# A nanobody against a bacterial PTS enzyme IIB component

The surface covered by this nanobody combined lysine-rich stretches near the target's N-terminus, hydrophobic residues at two helix ends, and the neighbouring loops and C-terminal tail. The target was the B component of a mannitol/fructose-specific enzyme II from the bacterial phosphotransferase system (PTS). All structures were computed rather than measured, and the effect of each sequence change was inferred from a prediction model's rating of the interface.

Target sequence: MDKKRIKILAVCGMGLGSSLVLKMTIEKALKELGLEGDVQTADIVTAKGAGLDVDVIITSKELAEQLGEVKVPIVTVKNYVNVKEFVEGLKRVLNL

Starting nanobody: EVKLVESGGGLVQPGGSLRLSCAASGSGAGLFIMGWYRQTPGKQRDLVADIWSVGRTNYGDSVKGRFTISRDNTKNTVYLQMNSLKPEDTAVYYCYGWRSKDNQYWGQGTQVTVSS

Predicted complex (target, then binder):
């Protein structure tokens, strides 16, 4: 079995119902790029408190600053429904 | 199109070391996954190692601990350091590149022979 599935952590704001939208937009971006992946969502507190076995983090600029230094690339986005922003960010960090 | 060019193969004694290189060139030479497969006559190509542009690596069971894959994204080049070589490592080694499920590339292959 080919296991070329990218692991993505979507970090979103606490108390917001936006995690599904963020996950769906990421999945659309992966499809556009011809990639498969597993998208997990987390709030900032959970993301800071856990060891991360993911390939890429996608979040806002503000939350990226709160995460600090991490071992994986971070894609920052402003508009959680703008698939183009996600595609361009993923191309950049994946060397596409 | 992307073209993969291997170098560094050859003849080496058991227990020796060899380093393979593979450079991707051409339009859109950036590749998400680069790596190496090997093939002996009459068998399918087996994964030796791959490395993702984000740093994730995978190794075949028979080479773990002896081989190390690395890449330089700015040069679109992948390297395979092969240590503690055994006669069983004798094969043609193919560079492999993966951009997407529809865009995959192979090099022409380089012979590695481990023999006294």
């Amino acid at each position: 079995m080919d296991k070329k599935r990218i692991k993505i952590l979507a970090v979103c704001g606490m108390g917001l119902g936006s995690s599904l939208v963020l996950k769906m937009t990421i999945e659309k971006a992966l499809k556009e790029l011809g990639l498969e992946g597993d998208v997990q969502t987390a709030d900032i507190v959970t993301a800071k408190g856990a060891g991360l076995d993911v390939d890429v983090i996608i979040t806002s600029k503000e939350l990226a600053e709160q995460l600090g230094e991490v071992k994986v690339p971070i894609v920052t986005v402003k508009n959680y429904v703008n698939v183009k922003e996600f595609v361009e960010g993923l191309k950049r960090v994946l060397n596409l | 199109e992307v073209k993969l060019v291997e170098s560094g193969g050859g003849l080496v004694q058991p227990g020796g070391s060899l380093r393979l290189s593979c450079a991707a060139s051409g339009s859109g030479a950036g590749l998400f996954i680069m790596g190496w497969y090997r093939q002996t006559p009459g068998k399918q190509r087996d994964l030796v190692a791959d490395i993702w542009s984000v740093g994730r690596t995978n190794y075949g069971d028979s080479v773990k601990g002896r081989f190390t894959i690395s890449r330089d994204n700015t040069k679109n080049t992948v390297y395979l350091q092969m240590n503690s070589l055994k006669p069983e490592d004798t094969a043609v080694y193919y560079c492999y590149g993966w951009r997407s499920k529809d865009n995959q590339y192979w090099g022409q292959g380089t012979q590695v022979t481990v023999s006294s």

Residues are numbered sequentially along each chain, not by an antibody scheme. Every substitution was made in the binder, on the current lead, meaning the best design up to that round.

## Round 1

Gly30→Asp in CDR1, with Trp52→Phe and Ser53→Pro in CDR2, made predicted binding much weaker. No reliable pose emerged. In the starting design, Gly30 grazed target Asn95, Trp52 lay against target Lys4, Arg5 and Ile6, and Ser53 hydrogen-bonded to the backbone of target Leu94. Phenylalanine offers less surface and proline cannot donate a hydrogen bond, but their effects could not be separated.

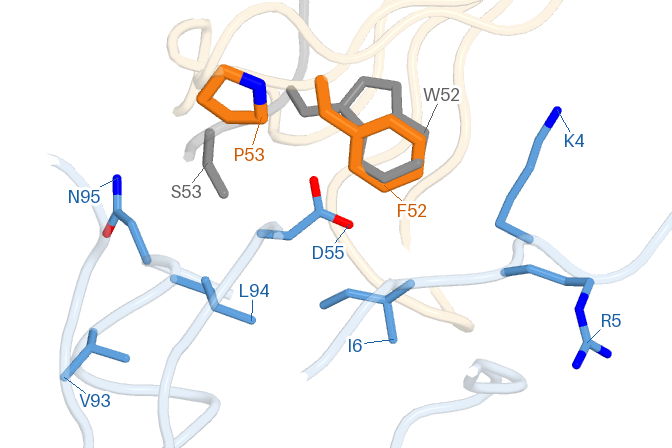
Trp52→Phe and Ser53→Pro near target Lys4, Arg5, Ile6 and Leu94, with old side chains gray, new ones orange and target residues blue. In every panel, a dashed line is a polar contact in that particular model; some don't hold up in repeat predictions, and the text doesn't count them.

## Round 2

With Ile33→Val in CDR1 and Trp98→Arg and Lys101→Asp in CDR3, computed binding fell sharply. The model could not place this variant confidently. Ile33 and Trp98 had both packed against target Lys4, Trp98 also touched target Leu35, and Lys101 made a backbone hydrogen bond with target Gly34. An arginine beside Lys4 may have been repelled, though any of the three substitutions could have contributed.

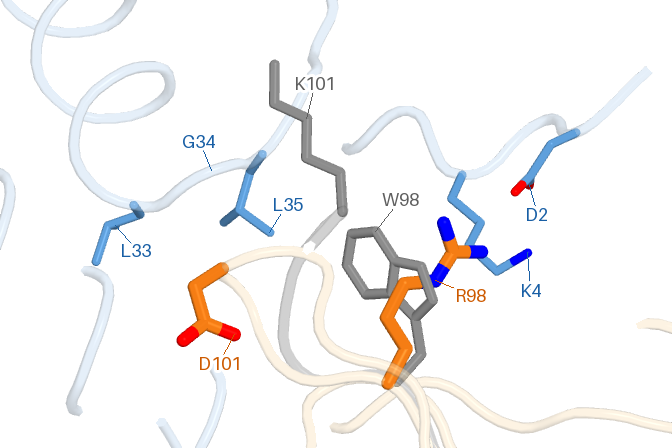
Trp98→Arg and Lys101→Asp, overlaid on the earlier pose, near target Lys4, Gly34 and Leu35.

## Round 3

Ser100→Gly in CDR3 underperformed the starting design in silico. Serine had rested against target Gly34, whereas glycine only brushed target Leu33, Gly34 and Leu35. Removing the side chain probably cost a small but useful contact and may have loosened the loop.

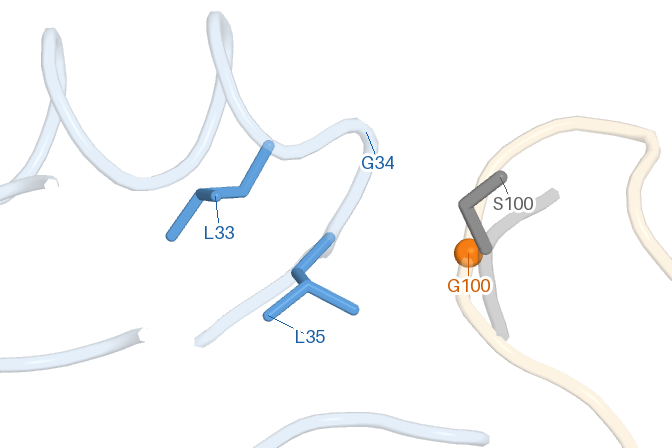
Ser100→Gly beside target Leu33, Gly34 and Leu35.

## Round 4

Trp52→Arg alone, in CDR2, left the modelled interaction far weaker. There was no trustworthy pose to inspect. The tryptophan had covered target Lys4, Arg5 and Ile6, a stretch whose long aliphatic segments suit a broad ring. Arginine presumably gave up that packing while bringing positive charge to an already basic patch.

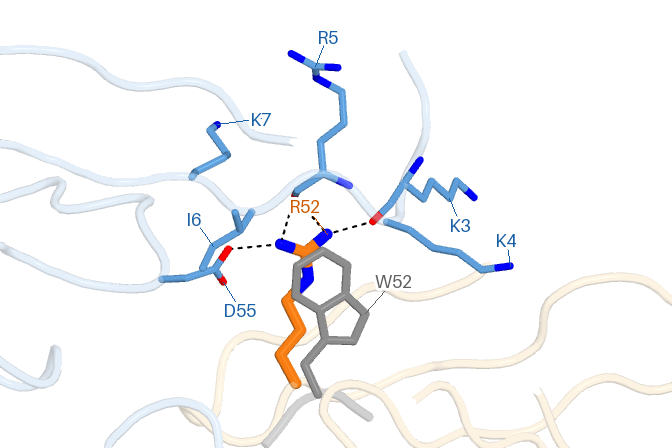
Trp52→Arg with target Lys4, Arg5, Ile6 and Lys7.

## Round 5

Trp98→Tyr in CDR3 outperformed the starting design in silico and became the current lead. Tyrosine kept the packing on target Lys4 but lost the contact with target Leu35, while binder Val54 newly reached target Pro73. The smaller ring may have let the nanobody settle differently while still offering the lysine an aromatic face.

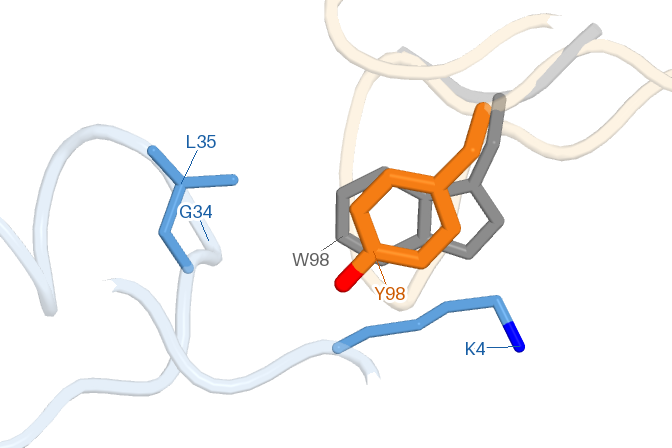
Trp98→Tyr near target Lys4, Gly34 and Leu35.

## Round 6

Predicted binding was weaker after Leu31→His in CDR1 and Lys101→Thr in CDR3. The nanobody adopted a different pose, with His31 against target Gly51 and Thr101 against target Lys4. The original residues had formed backbone hydrogen bonds with target Asn95 and Gly34, respectively. Both new residues retain the same backbone groups, so the contacts did not explain the move.

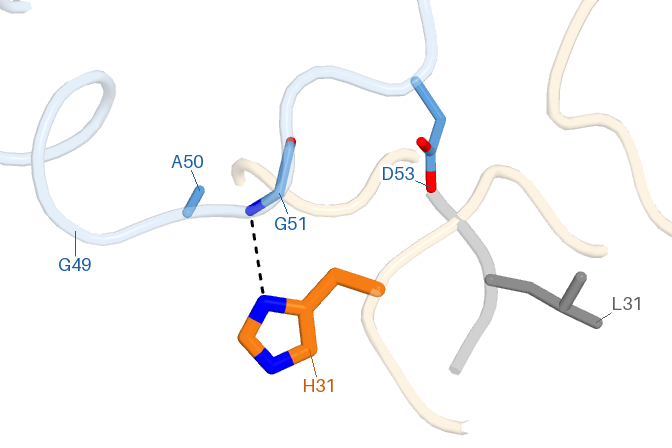
Leu31→His near target Gly49, Ala50, Gly51 and Asp53, with the old binder overlaid on the new pose.

## Round 7

Arg99→Lys and Ser100→Asn, both in CDR3, raised computed binding, and the pair was carried forward. Position 99 remained in only marginal contact with target Leu35 and Leu96. Asn100 kept the packing on target Gly34 and added a hydrogen bond to the backbone of target Leu33. An amide reaching exposed backbone at a helix end is a plausible explanation, although neither substitution was tested alone.

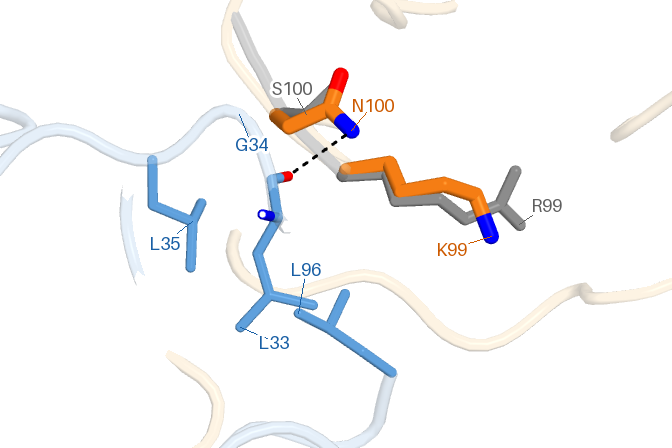
Ser100→Asn and Arg99→Lys beside target Leu33, Gly34, Leu35 and Leu96.

## Round 8

The CDR2 combination Ser53→Phe, Val54→Ala and Arg56→Val was far inferior by the score. It yielded no convincing pose. In the current lead, Ser53 hydrogen-bonded to target Leu94, Val54 packed on target Asp55 and Pro73, and Arg56 formed salt bridges with target Asp53 and Asp55. The substitutions removed a hydroxyl, some packing surface and a charge at once, so no single cause could be assigned.

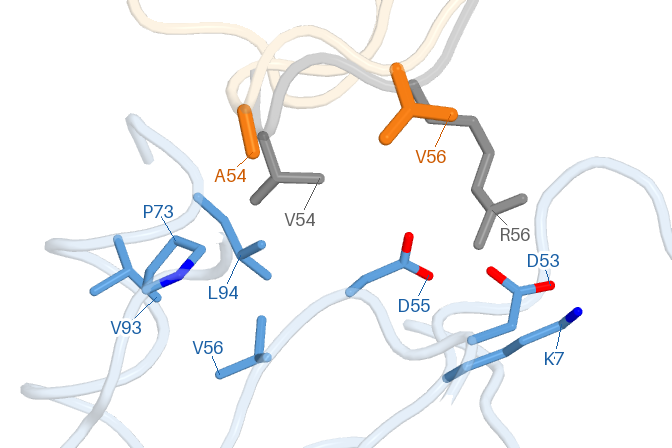
Val54→Ala and Arg56→Val, overlaid on the earlier pose, near target Asp53, Asp55 and Pro73.

## Round 9

The modelled interaction weakened with Leu31→Val in CDR1 and Ser53→Tyr in CDR2. Val31 kept its backbone hydrogen bond with target Asn95 and added another to that residue. Tyr53 spread over target Val93, Leu94 and Asn95 but lacked serine's hydrogen bond to the Leu94 backbone, and binder Asn73 lost its packing on Asn95. The ring's extra surface may have been a poor exchange for a compact polar contact.

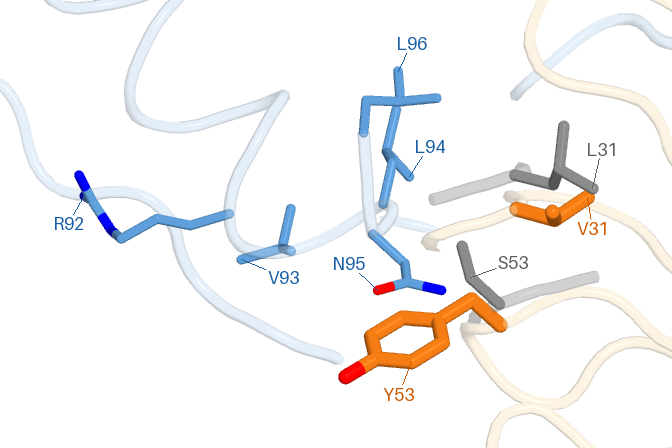
Ser53→Tyr and Leu31→Val beside target Val93, Leu94 and Asn95.

## Round 10

Tyr98→Leu in CDR3 drove computed binding down steeply. Where tyrosine had packed on target Lys4, leucine scarcely reached it. Since tryptophan had also made this contact, the position appeared to need an aromatic ring rather than hydrophobicity alone. A flat ring can lie along a lysine chain and interact favorably with its charge.

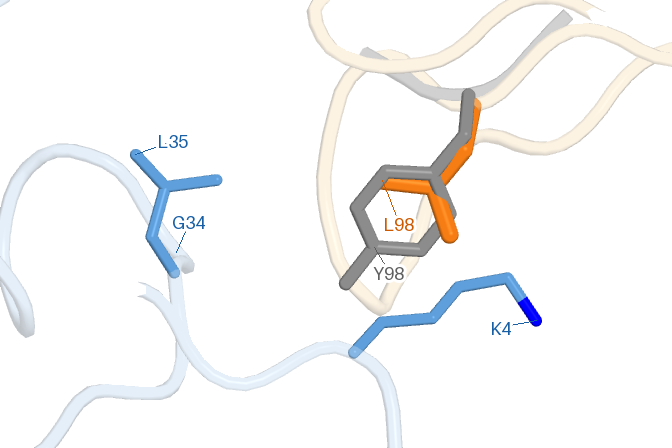
Tyr98→Leu near target Lys4, Gly34 and Leu35.

## Round 11

Ser53→Gly in CDR2 and Tyr96→Pro in CDR3 underperformed the current lead in silico by a wide margin. Gly53 lost the hydrogen bond to target Leu94, and Pro96 lost the packing on target Lys4. Binder Trp52 also came away from target Ile6 and Asp55, and binder Arg56 from target Asp53. A new hydrogen bond from binder Asn73 to target Asn95 evidently did not compensate. Proline may also have distorted the base of CDR3.

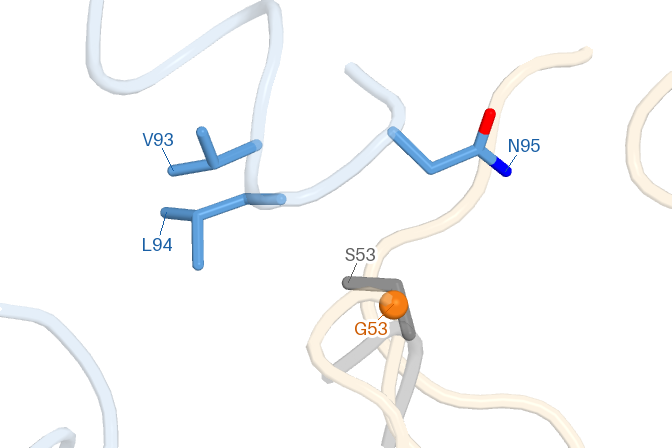
Ser53→Gly beside target Val93, Leu94 and Asn95.

## Round 12

Arg56→Pro in CDR2 gave much weaker predicted binding. The variant had no dependable pose. Although arginine sat near the like charge of target Lys7, it had paired with target Asp53 and Asp55. Proline can form neither salt bridge, and its backbone constraint may have added to the loss.

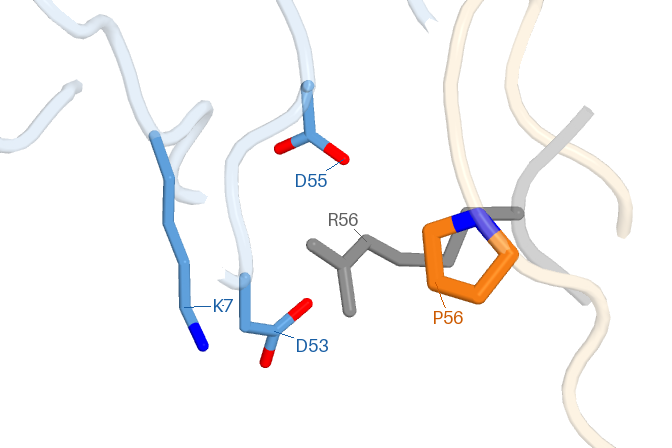
Arg56→Pro, overlaid on the earlier pose, near target Lys7, Asp53 and Asp55.

## Round 13

Phe32→Leu in CDR1, Val54→Pro in CDR2 and Gln104→Glu in CDR3 together were superior by the score and formed the new lead. Leu32 kept target Leu94 but gave up phenylalanine's contacts with target Ile6 and Leu35. Pro54 retained target Asp55 and Pro73 and added Leu94. Glu104 grazed target Lys4, where glutamine had made no consistent contact.

Binder Arg56 gained a hydrogen bond to the backbone of target Arg5 and lost its salt bridge to target Asp53, while binder Trp52 left target Asp55. A stiffer CDR2 or an acid near Lys4 could have helped, but the gain belonged to the trio.

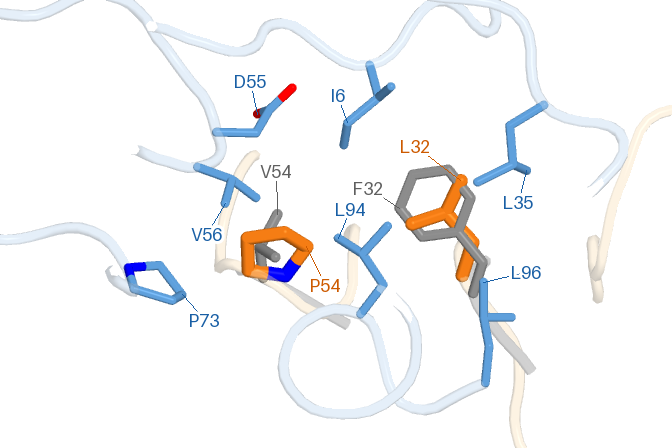
Val54→Pro and Phe32→Leu among target Ile6, Leu35, Asp55, Pro73 and Leu94.

## Round 14

Computed binding dropped heavily with Leu32→Ile and Ile33→Thr in CDR1 and Arg56→Val in CDR2. No pose was predicted with confidence. Leu32 had packed on target Leu94 and Ile33 on target Lys4, while Arg56 had engaged target Arg5, Lys7 and Asp55. Valine cannot reproduce arginine's polar contacts, which fitted the earlier losses at position 56, but the CDR1 substitutions may also have mattered.

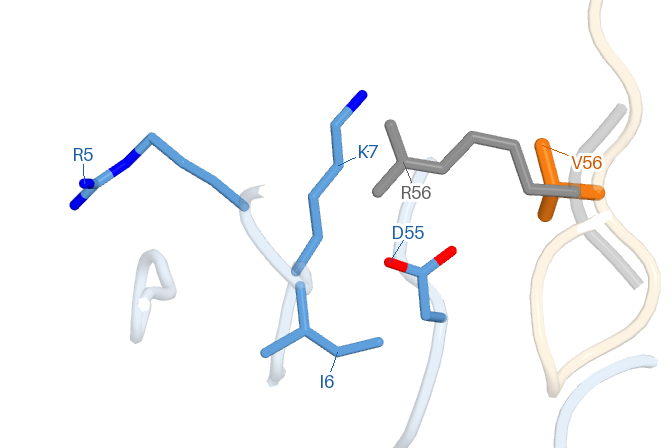
Arg56→Val, overlaid on the earlier pose, near target Arg5, Ile6, Lys7 and Asp55.

## Round 15

Pro54→Ala in CDR2, with Tyr96→Asn and Lys99→Arg in CDR3, was inferior by the score. Ala54 still met target Asp55 and Pro73 but no longer Leu94, and Asn96 lost tyrosine's contact with target Lys4. Arg99 now packed on target Leu96, and binder Lys101 on target Gly34. Those peripheral gains seemed to be worth less than the packing surrendered.

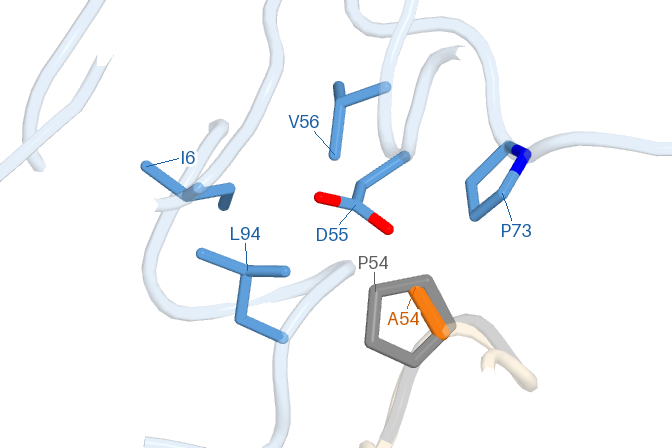
Pro54→Ala near target Asp55, Pro73 and Leu94.

## Round 16

Gly30→Ile in CDR1 and Asn100→Pro in CDR3 weakened the modelled interaction greatly. Ile30 packed on target Asn95, which glycine had only skimmed, but the hydrogen bonds to Asn95 from binder Leu31 and Asn76 disappeared. Pro100 lay against target Leu35 and Leu96 instead of Gly34, which binder Lys101 now packed against. Added bulk may have displaced the polar contacts around Asn95, or proline may have reshaped CDR3.

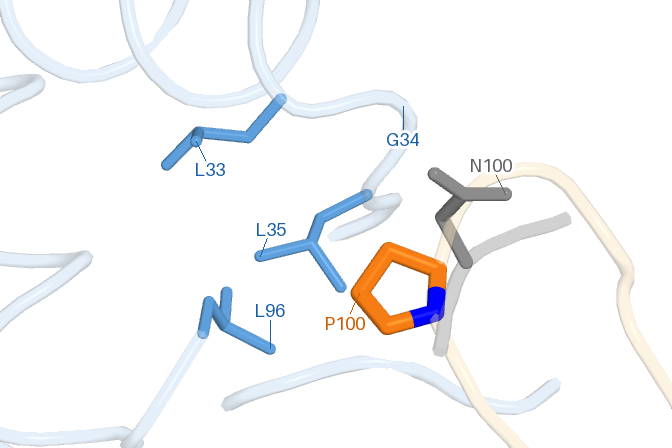
Asn100→Pro beside target Leu33, Gly34, Leu35 and Leu96.

## Round 17

After Arg56→Ser in CDR2, predicted binding was far weaker. The nanobody moved to another pose, with serine just grazing target Lys28. Arginine's salt bridge to target Asp55, hydrogen bond to the Arg5 backbone and packing on Lys7 were all gone. Because serine imposes none of proline's backbone constraint, the result suggested that the long, charged side chain itself helped hold the pose.

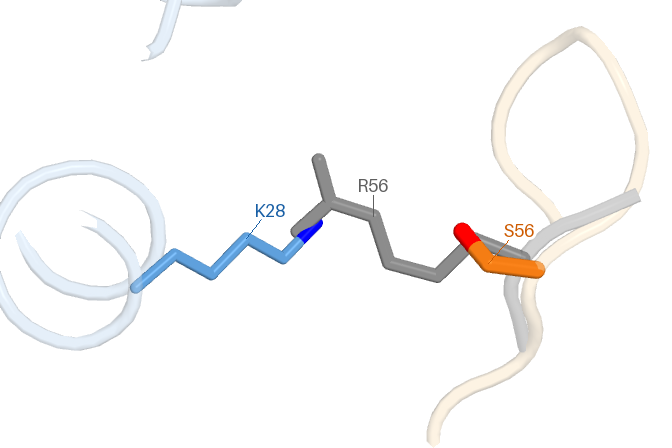
Arg56→Ser near target Lys28, with the old binder overlaid on the new pose.

## The best design and what the target wants

The design from round 13 was the best overall, with a confidently modelled interface and much stronger predicted binding than the start. It carried Phe32→Leu, Val54→Pro, Trp98→Tyr, Arg99→Lys, Ser100→Asn and Gln104→Glu.

Final nanobody: EVKLVESGGGLVQPGGSLRLSCAASGSGAGLLIMGWYRQTPGKQRDLVADIWSPGRTNYGDSVKGRFTISRDNTKNTVYLQMNSLKPEDTAVYYCYGYKNKDNEYWGQGTQVTVSS

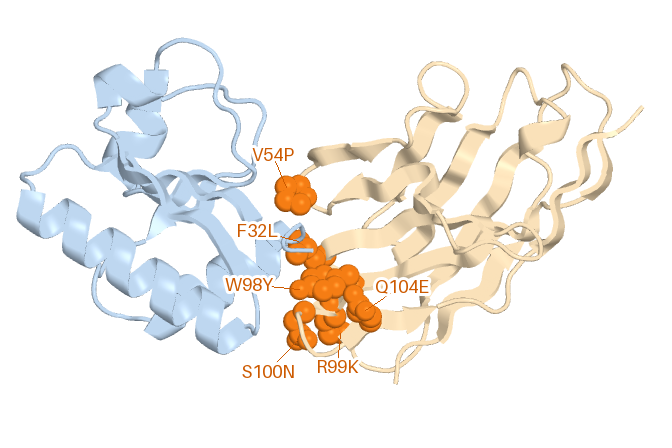
The final complex, with the target pale blue, the binder pale orange and side chains that differ from the start as orange spheres.

The predictions favored surrounding target Lys4 with binder Ile33 and the rings of Trp52, Tyr96 and Tyr98. At position 98, tyrosine beat tryptophan and leucine fell far behind. They also favored binder Arg56 opposite target Asp55, despite the nearby Lys7, since every variant lacking that arginine fared much worse.

Around target Leu94, the preferred design used a small hydrogen-bond donor at binder position 53, flanked by packing from Leu32 and Pro54, although those positions were only changed in combinations. Target Asn95 was held by the backbone of binder Leu31 and by framework Asn73 and Asn76. Target Gly34 was met by the side chain of binder Asn100 and the backbone of Lys101.

On the clearest, single-substitution evidence, the predictions favored avoiding arginine at binder position 52, leucine at 98, glycine at 100, and proline or serine at 56. More tentatively, they disfavored bulk at 30 or 53 and loss of the ring at 96.